# Substitutions in a nanobody directed at translation initiation factor IF-1

Target, IF-1 from candidate-phylum bacteria (possibly a single domain): MGQRSGPRKKKKKNSGDAQVAAPKRRDVIEMDGTITQVLPNSSCKVKLVNDHEVLATLSGKMKMYRISVLPGDRVTVEFTPYDLTKGRITRRHG

Starting nanobody: EVQLVESGGGLVQAGGSLRLSCVASGIISSTNIMAWYRQPPGNERDWVATIFSSSKYYADSVKGRFTVSRDNAKNTLYLQMNSLEPEDTATYYCWDFNRNIWGQGTLVTVSS

The site combines hydrophobic target residues (I29, M31, F79, L84) with an H52-bearing strand and a loop carrying P81 and Y82. Initially, binder I33 and F52 rest on I29, T50 and Y57 on P81, W47 on Y82, W95 and F97 on L84, and N100 on H52. Numbering is sequential along each chain, rather than by an antibody scheme. All structures and outcomes are computed, and none has been checked experimentally.

## Trial 1: F97Q

Grafting F97Q onto the starting design loosens its predicted grip. In CDR3, F97 lies against target F79 and L84, whereas the variant has no reliable pose. A polar amide probably suits this hydrophobic patch poorly.

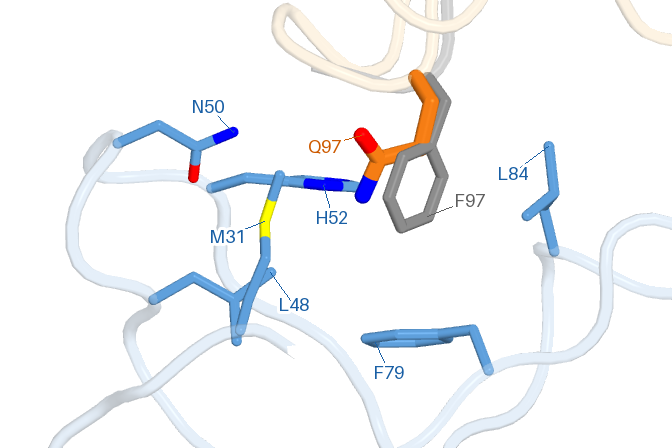
F97Q overlaid on the earlier pose near target F79 and L84, with the old side chain gray, the new orange and target residues blue. Throughout, dashed lines are the polar contacts of just the one model drawn; the description keeps to bonds found in a majority of the models.

## Trial 2: I33T + N100L

The I33T + N100L variant is predicted to bind worse. Previously, I33 in CDR1 touched target I29 and L84, and N100 in CDR3 touched H52. The variant cannot be placed confidently, and either substitution could be responsible.

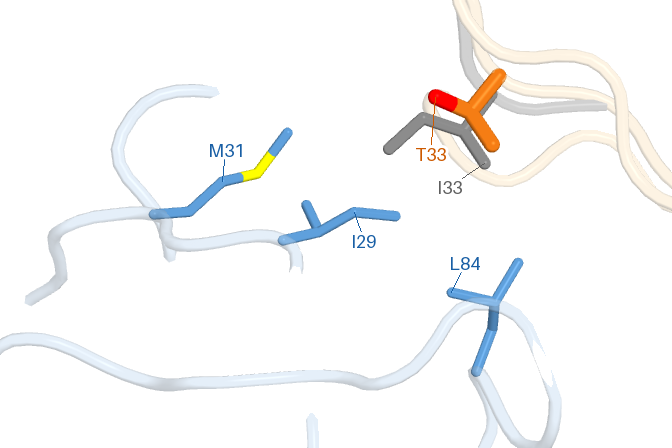
I33T overlaid on the earlier pose near target I29, M31 and L84.

## Trial 3: F52R

With F52R, the binder is expected to bind more tightly. This CDR2 position keeps its contact with target I29 and adds a hydrogen bond to the V28 backbone, while binder Y57 gains contact with D27. Arginine plausibly suits a spot where hydrophobic surface meets an acidic residue. This variant becomes the current lead.

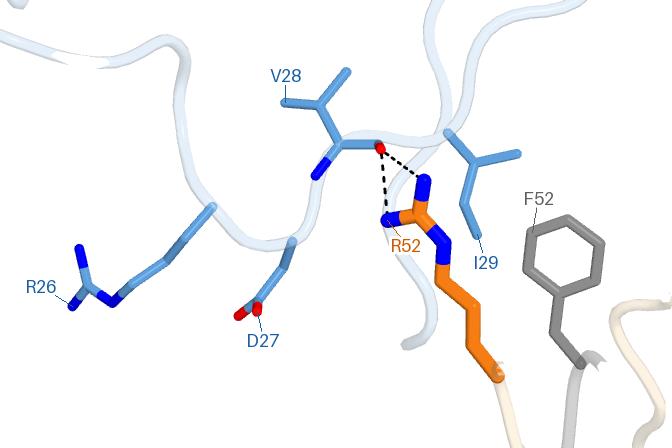
F52R beside target D27, V28 and I29.

## Trial 4: N100H

Introducing N100H greatly weakens the modelled grip. Asparagine sat against target H52, but histidine yields no dependable pose, perhaps because its ring is too bulky there.

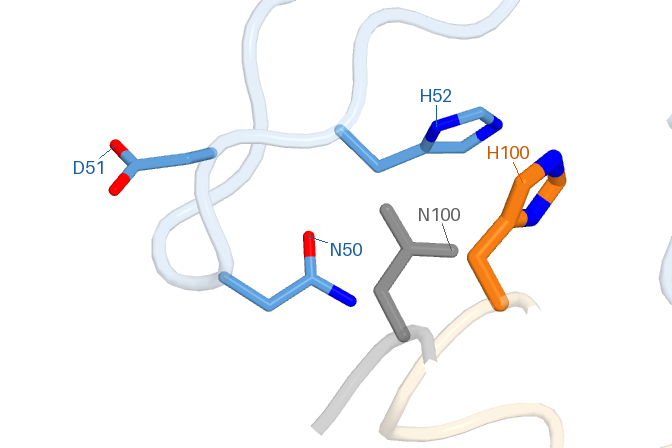
N100H beside target N50, D51 and H52.

## Trial 5: N100Q

For N100Q, the prediction is poorer binding. Glutamine still touches target H52, and binder I33 gains contact with L84. However, binder W95 loses H52, and the F97 backbone loses its hydrogen bond to target N50. The extra methylene may displace CDR3.

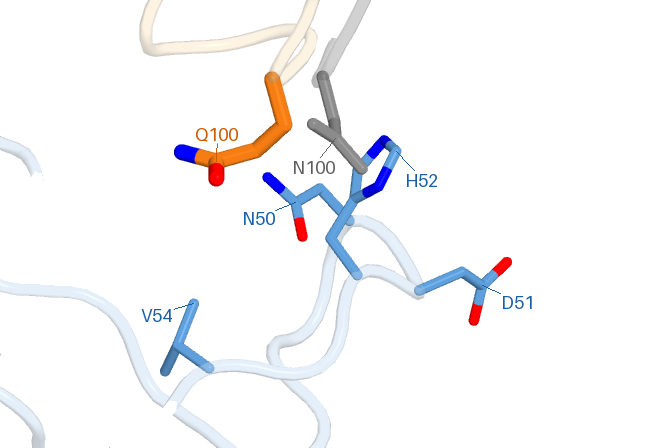
N100Q beside target N50, H52 and V54.

## Trial 6: F97D

With F97D, much weaker binding is expected. In the current lead, F97 contacts target M31, F79 and L84; aspartate leaves the pose unresolved. Burying a charge among these residues is probably costly.

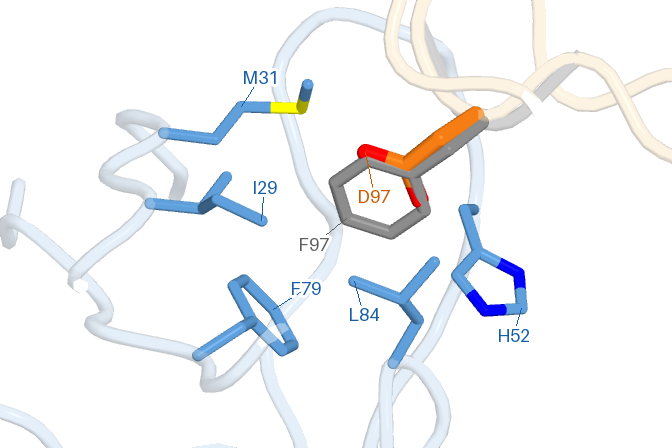
F97D overlaid on the earlier pose near target M31, F79 and L84.

## Trial 7: R52K

Placing R52K on the current lead leaves its predicted grip about the same. Lysine retains target I29 but lacks the V28 hydrogen bond, suggesting that a long, positive side chain matters more than that bond. R52 stays.

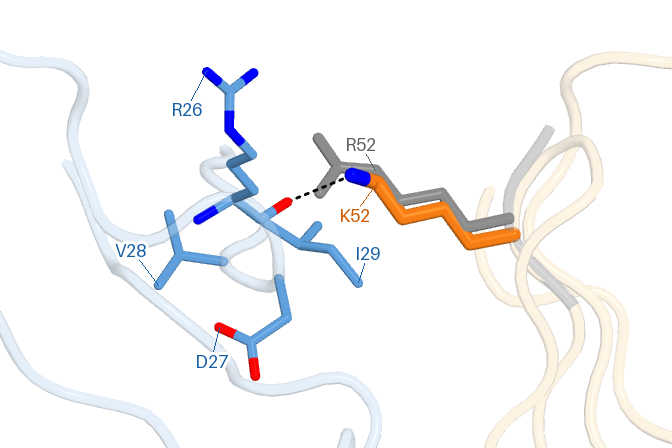
R52K beside target D27, V28 and I29.

## Trial 8: T50E

The T50E variant binds worse in the model. T50 in CDR2 touches target P81 and hydrogen-bonds to its backbone, whereas glutamate contacts L84 instead. Binder R52 shifts from V28 and I29 to P81, and Y57 loses Y82, although N100 gains a hydrogen bond to the target N50 backbone. A charge near hydrophobic L84 may drive this rearrangement.

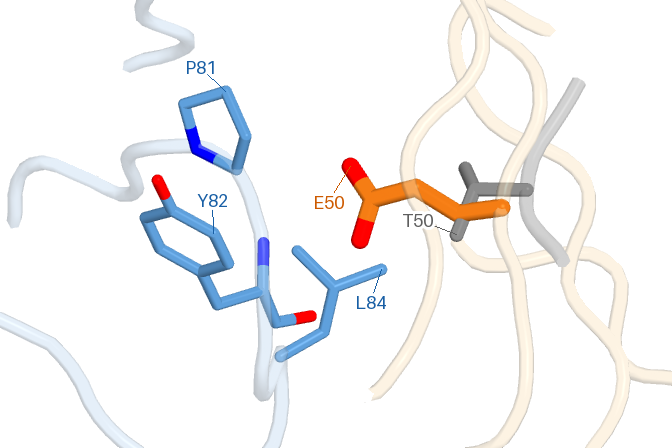
T50E beside target P81, Y82 and L84.

## Trial 9: T50F

With T50F, the binder is expected to hold far less tightly. Threonine's fit against target P81 gives way to an uncertain pose. The space may be too small for an aromatic ring.

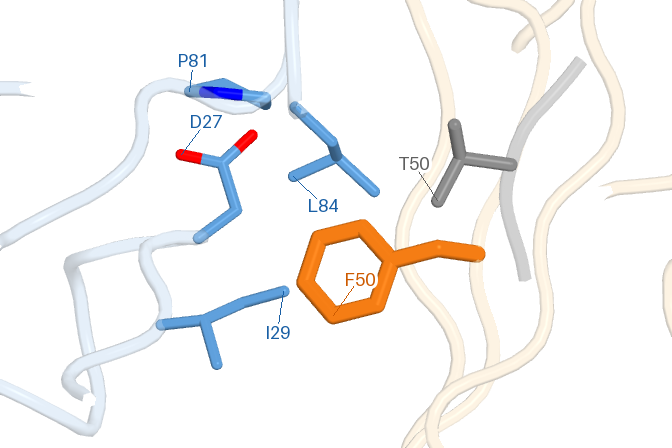
T50F beside target I29, P81 and L84.

## Trial 10: F97H

Grafting on F97H sharply loosens the predicted grip, and no trustworthy pose emerges. Although aromatic, histidine is smaller and more polar than phenylalanine, so it probably covers target M31, F79 and L84 poorly.

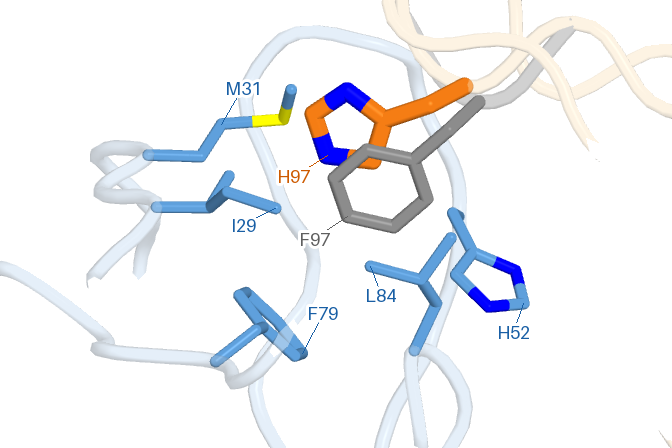
F97H overlaid on the earlier pose near target M31, F79 and L84.

## Trial 11: N100L

The N100L variant is predicted to bind far worse. Where asparagine met target H52, leucine gives no settled pose. Together with the histidine and glutamine results, this suggests a need for both compactness and polarity. It could also explain trial 2, leaving the effect of I33T unknown.

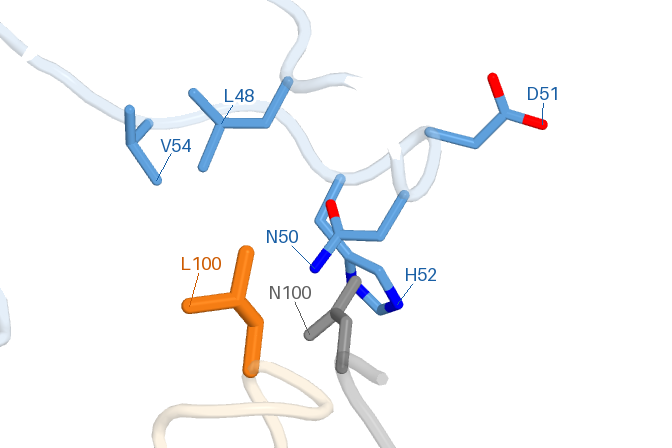
N100L beside target N50, D51 and H52.

## Trial 12: R52P + F97L

With R52P + F97L, expected binding is much weaker, and the pose is indeterminate. Proline cannot reproduce arginine's hydrogen bond to target V28 and may distort CDR2, while leucine offers M31, F79 and L84 less surface. Their effects cannot be separated.

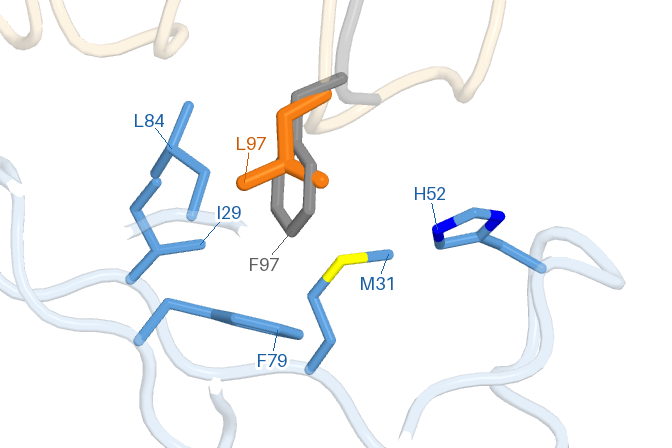
F97L beside target M31, F79 and L84.

## Trial 13: T50L

Adding T50L leaves the modelled grip essentially unchanged. Leucine gives up the hydrogen bond to target P81 but touches I29, P81 and L84, and binder F97 gains L48. Meanwhile, binder W95 loses T85, and the N98 backbone loses its hydrogen bond to N50. Gains and losses apparently cancel, and T50 stays.

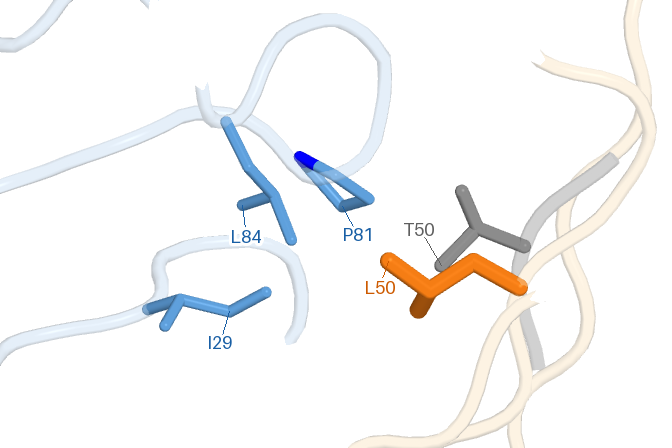
T50L beside target I29, P81 and L84.

## Trial 14: I33V + F97W

For I33V + F97W, the prediction is better binding. Valine touches target I29 and L84, where the current lead's isoleucine touched only I29. Tryptophan preserves phenylalanine's contacts, reaches I29 and adds a hydrogen bond to the L84 backbone. The smaller valine may make room for the larger ring, but neither substitution is tested alone. Both are carried forward.

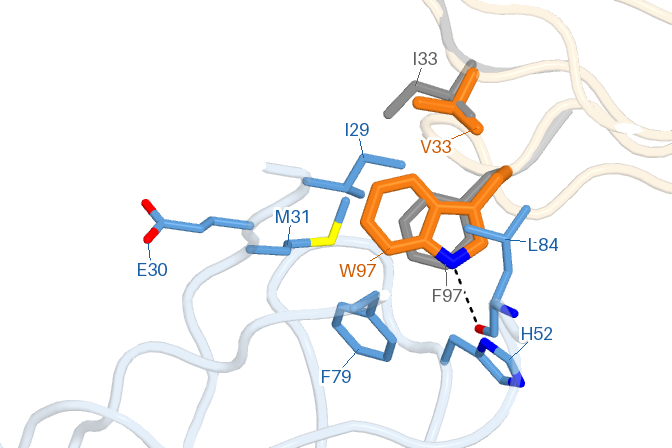
I33V + F97W beside target I29, M31, F79 and L84.

## Trial 15: N98T

With N98T, the binder is expected to bind more tightly. Both residues at this CDR3 position hydrogen-bond through their backbone to target N50, so the contacts do not explain the gain. T98 joins the current lead.

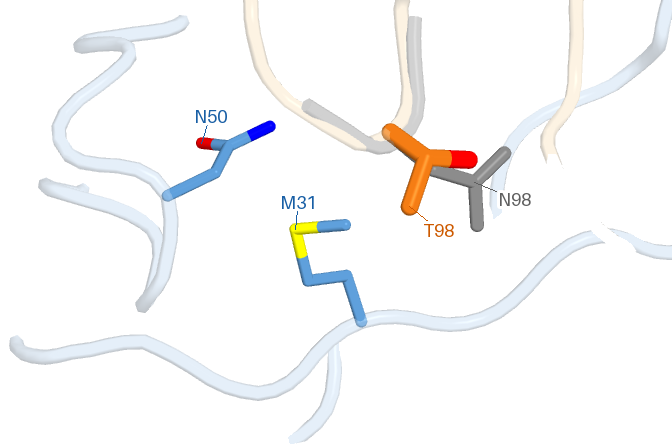
N98T beside target M31 and N50.

## Trial 16: T98I

Introducing T98I loosens the predicted grip. The backbone hydrogen bond to target N50 disappears, and isoleucine only grazes M31 and N50. A larger, nonpolar side chain may push the loop out of position.

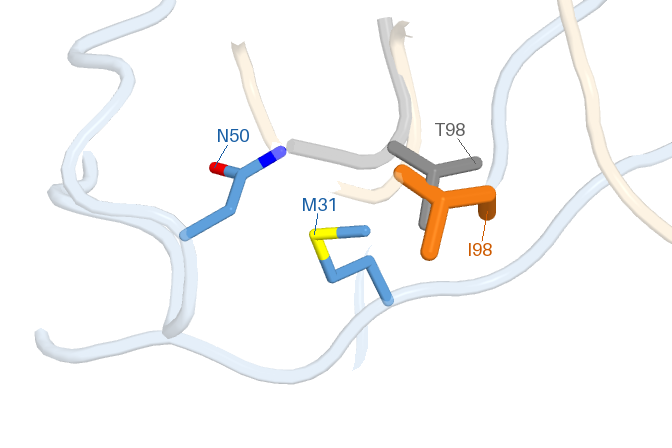
T98I beside target M31 and N50.

## Trial 17: R99K

The R99K variant binds about equally well in the model. Either positive side chain at this CDR3 position merely brushes target N50, so little changes. R99 is retained.

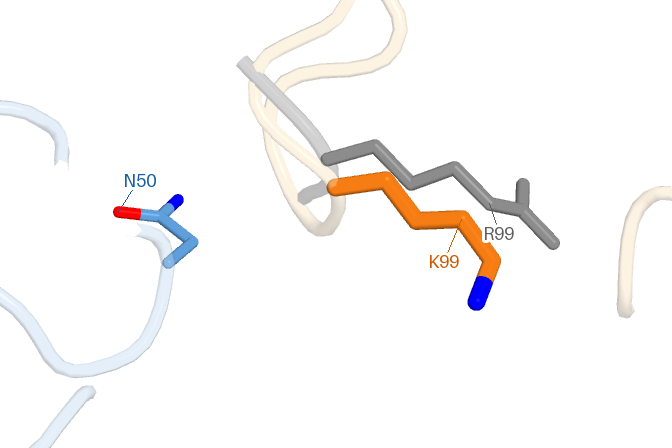
R99K beside target N50.

## Trial 18: S53G + R99K

With S53G + R99K, expected binding is about as tight. Position 53 in CDR2 has no persistent target contact as serine or glycine, and K99 again skims N50. Neither substitution is kept.

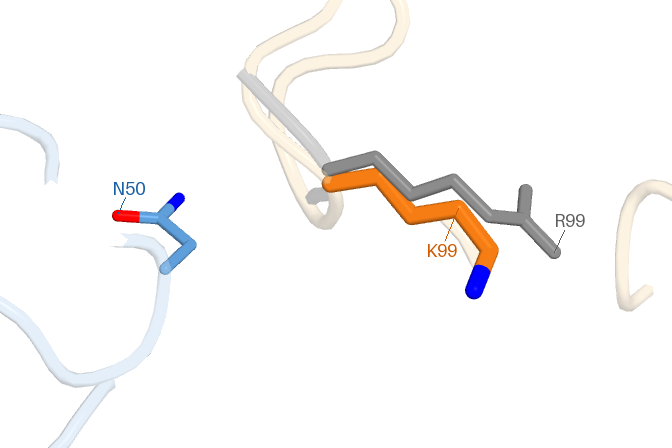
R99K, from the S53G + R99K variant, beside target N50.

## Trial 19: K56T + R99K

Grafting on K56T + R99K makes little difference to the predicted grip. Neither lysine nor threonine at CDR2 position 56 engages the target consistently, and K99 remains marginal at N50. The current lead stands.

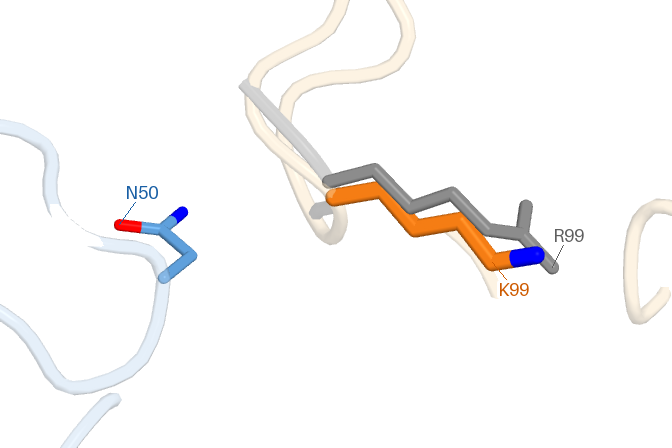
R99K, from the K56T + R99K variant, beside target N50.

## Final design and target preferences

The best design, from trial 15, carries I33V + F52R + F97W + N98T. It is predicted to bind far better than the start, with moderate confidence in the interface.

Final nanobody: EVQLVESGGGLVQAGGSLRLSCVASGIISSTNVMAWYRQPPGNERDWVATIRSSSKYYADSVKGRFTVSRDNAKNTLYLQMNSLEPEDTATYYCWDWTRNIWGQGTLVTVSS

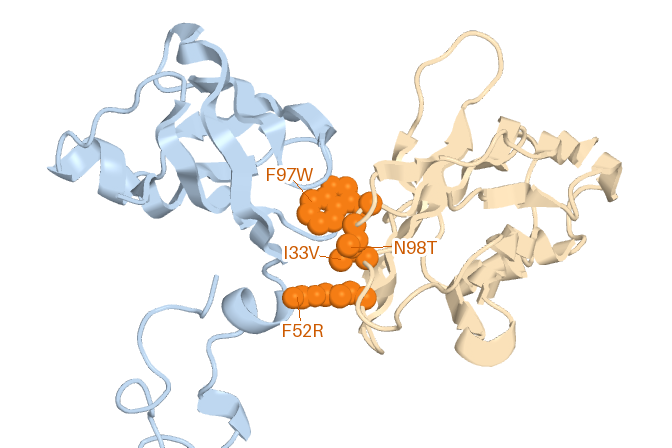
The final complex, with the target pale blue, the binder pale orange and side chains that differ from the start as orange spheres.

The predictions favor a large hydrophobic aromatic at binder position 97, covering target M31, F79 and L84. Tryptophan paired with V33 does best, while glutamine, aspartate and histidine are disfavored. Binder W47, Y57 and W95 supply further aromatic contacts, although none is varied.

Around this core, the predictions favor arginine or lysine at binder position 52, beside target I29, and threonine or leucine at 50, against P81, avoiding glutamate and phenylalanine there. Positions 53, 56 and 99 appear to contribute little. Near target N50 and H52, the model prefers compact polar side chains, T98 and N100, and disfavors bulkier or nonpolar replacements, particularly where the hydrogen bonds from the CDR3 backbone to N50 are at risk.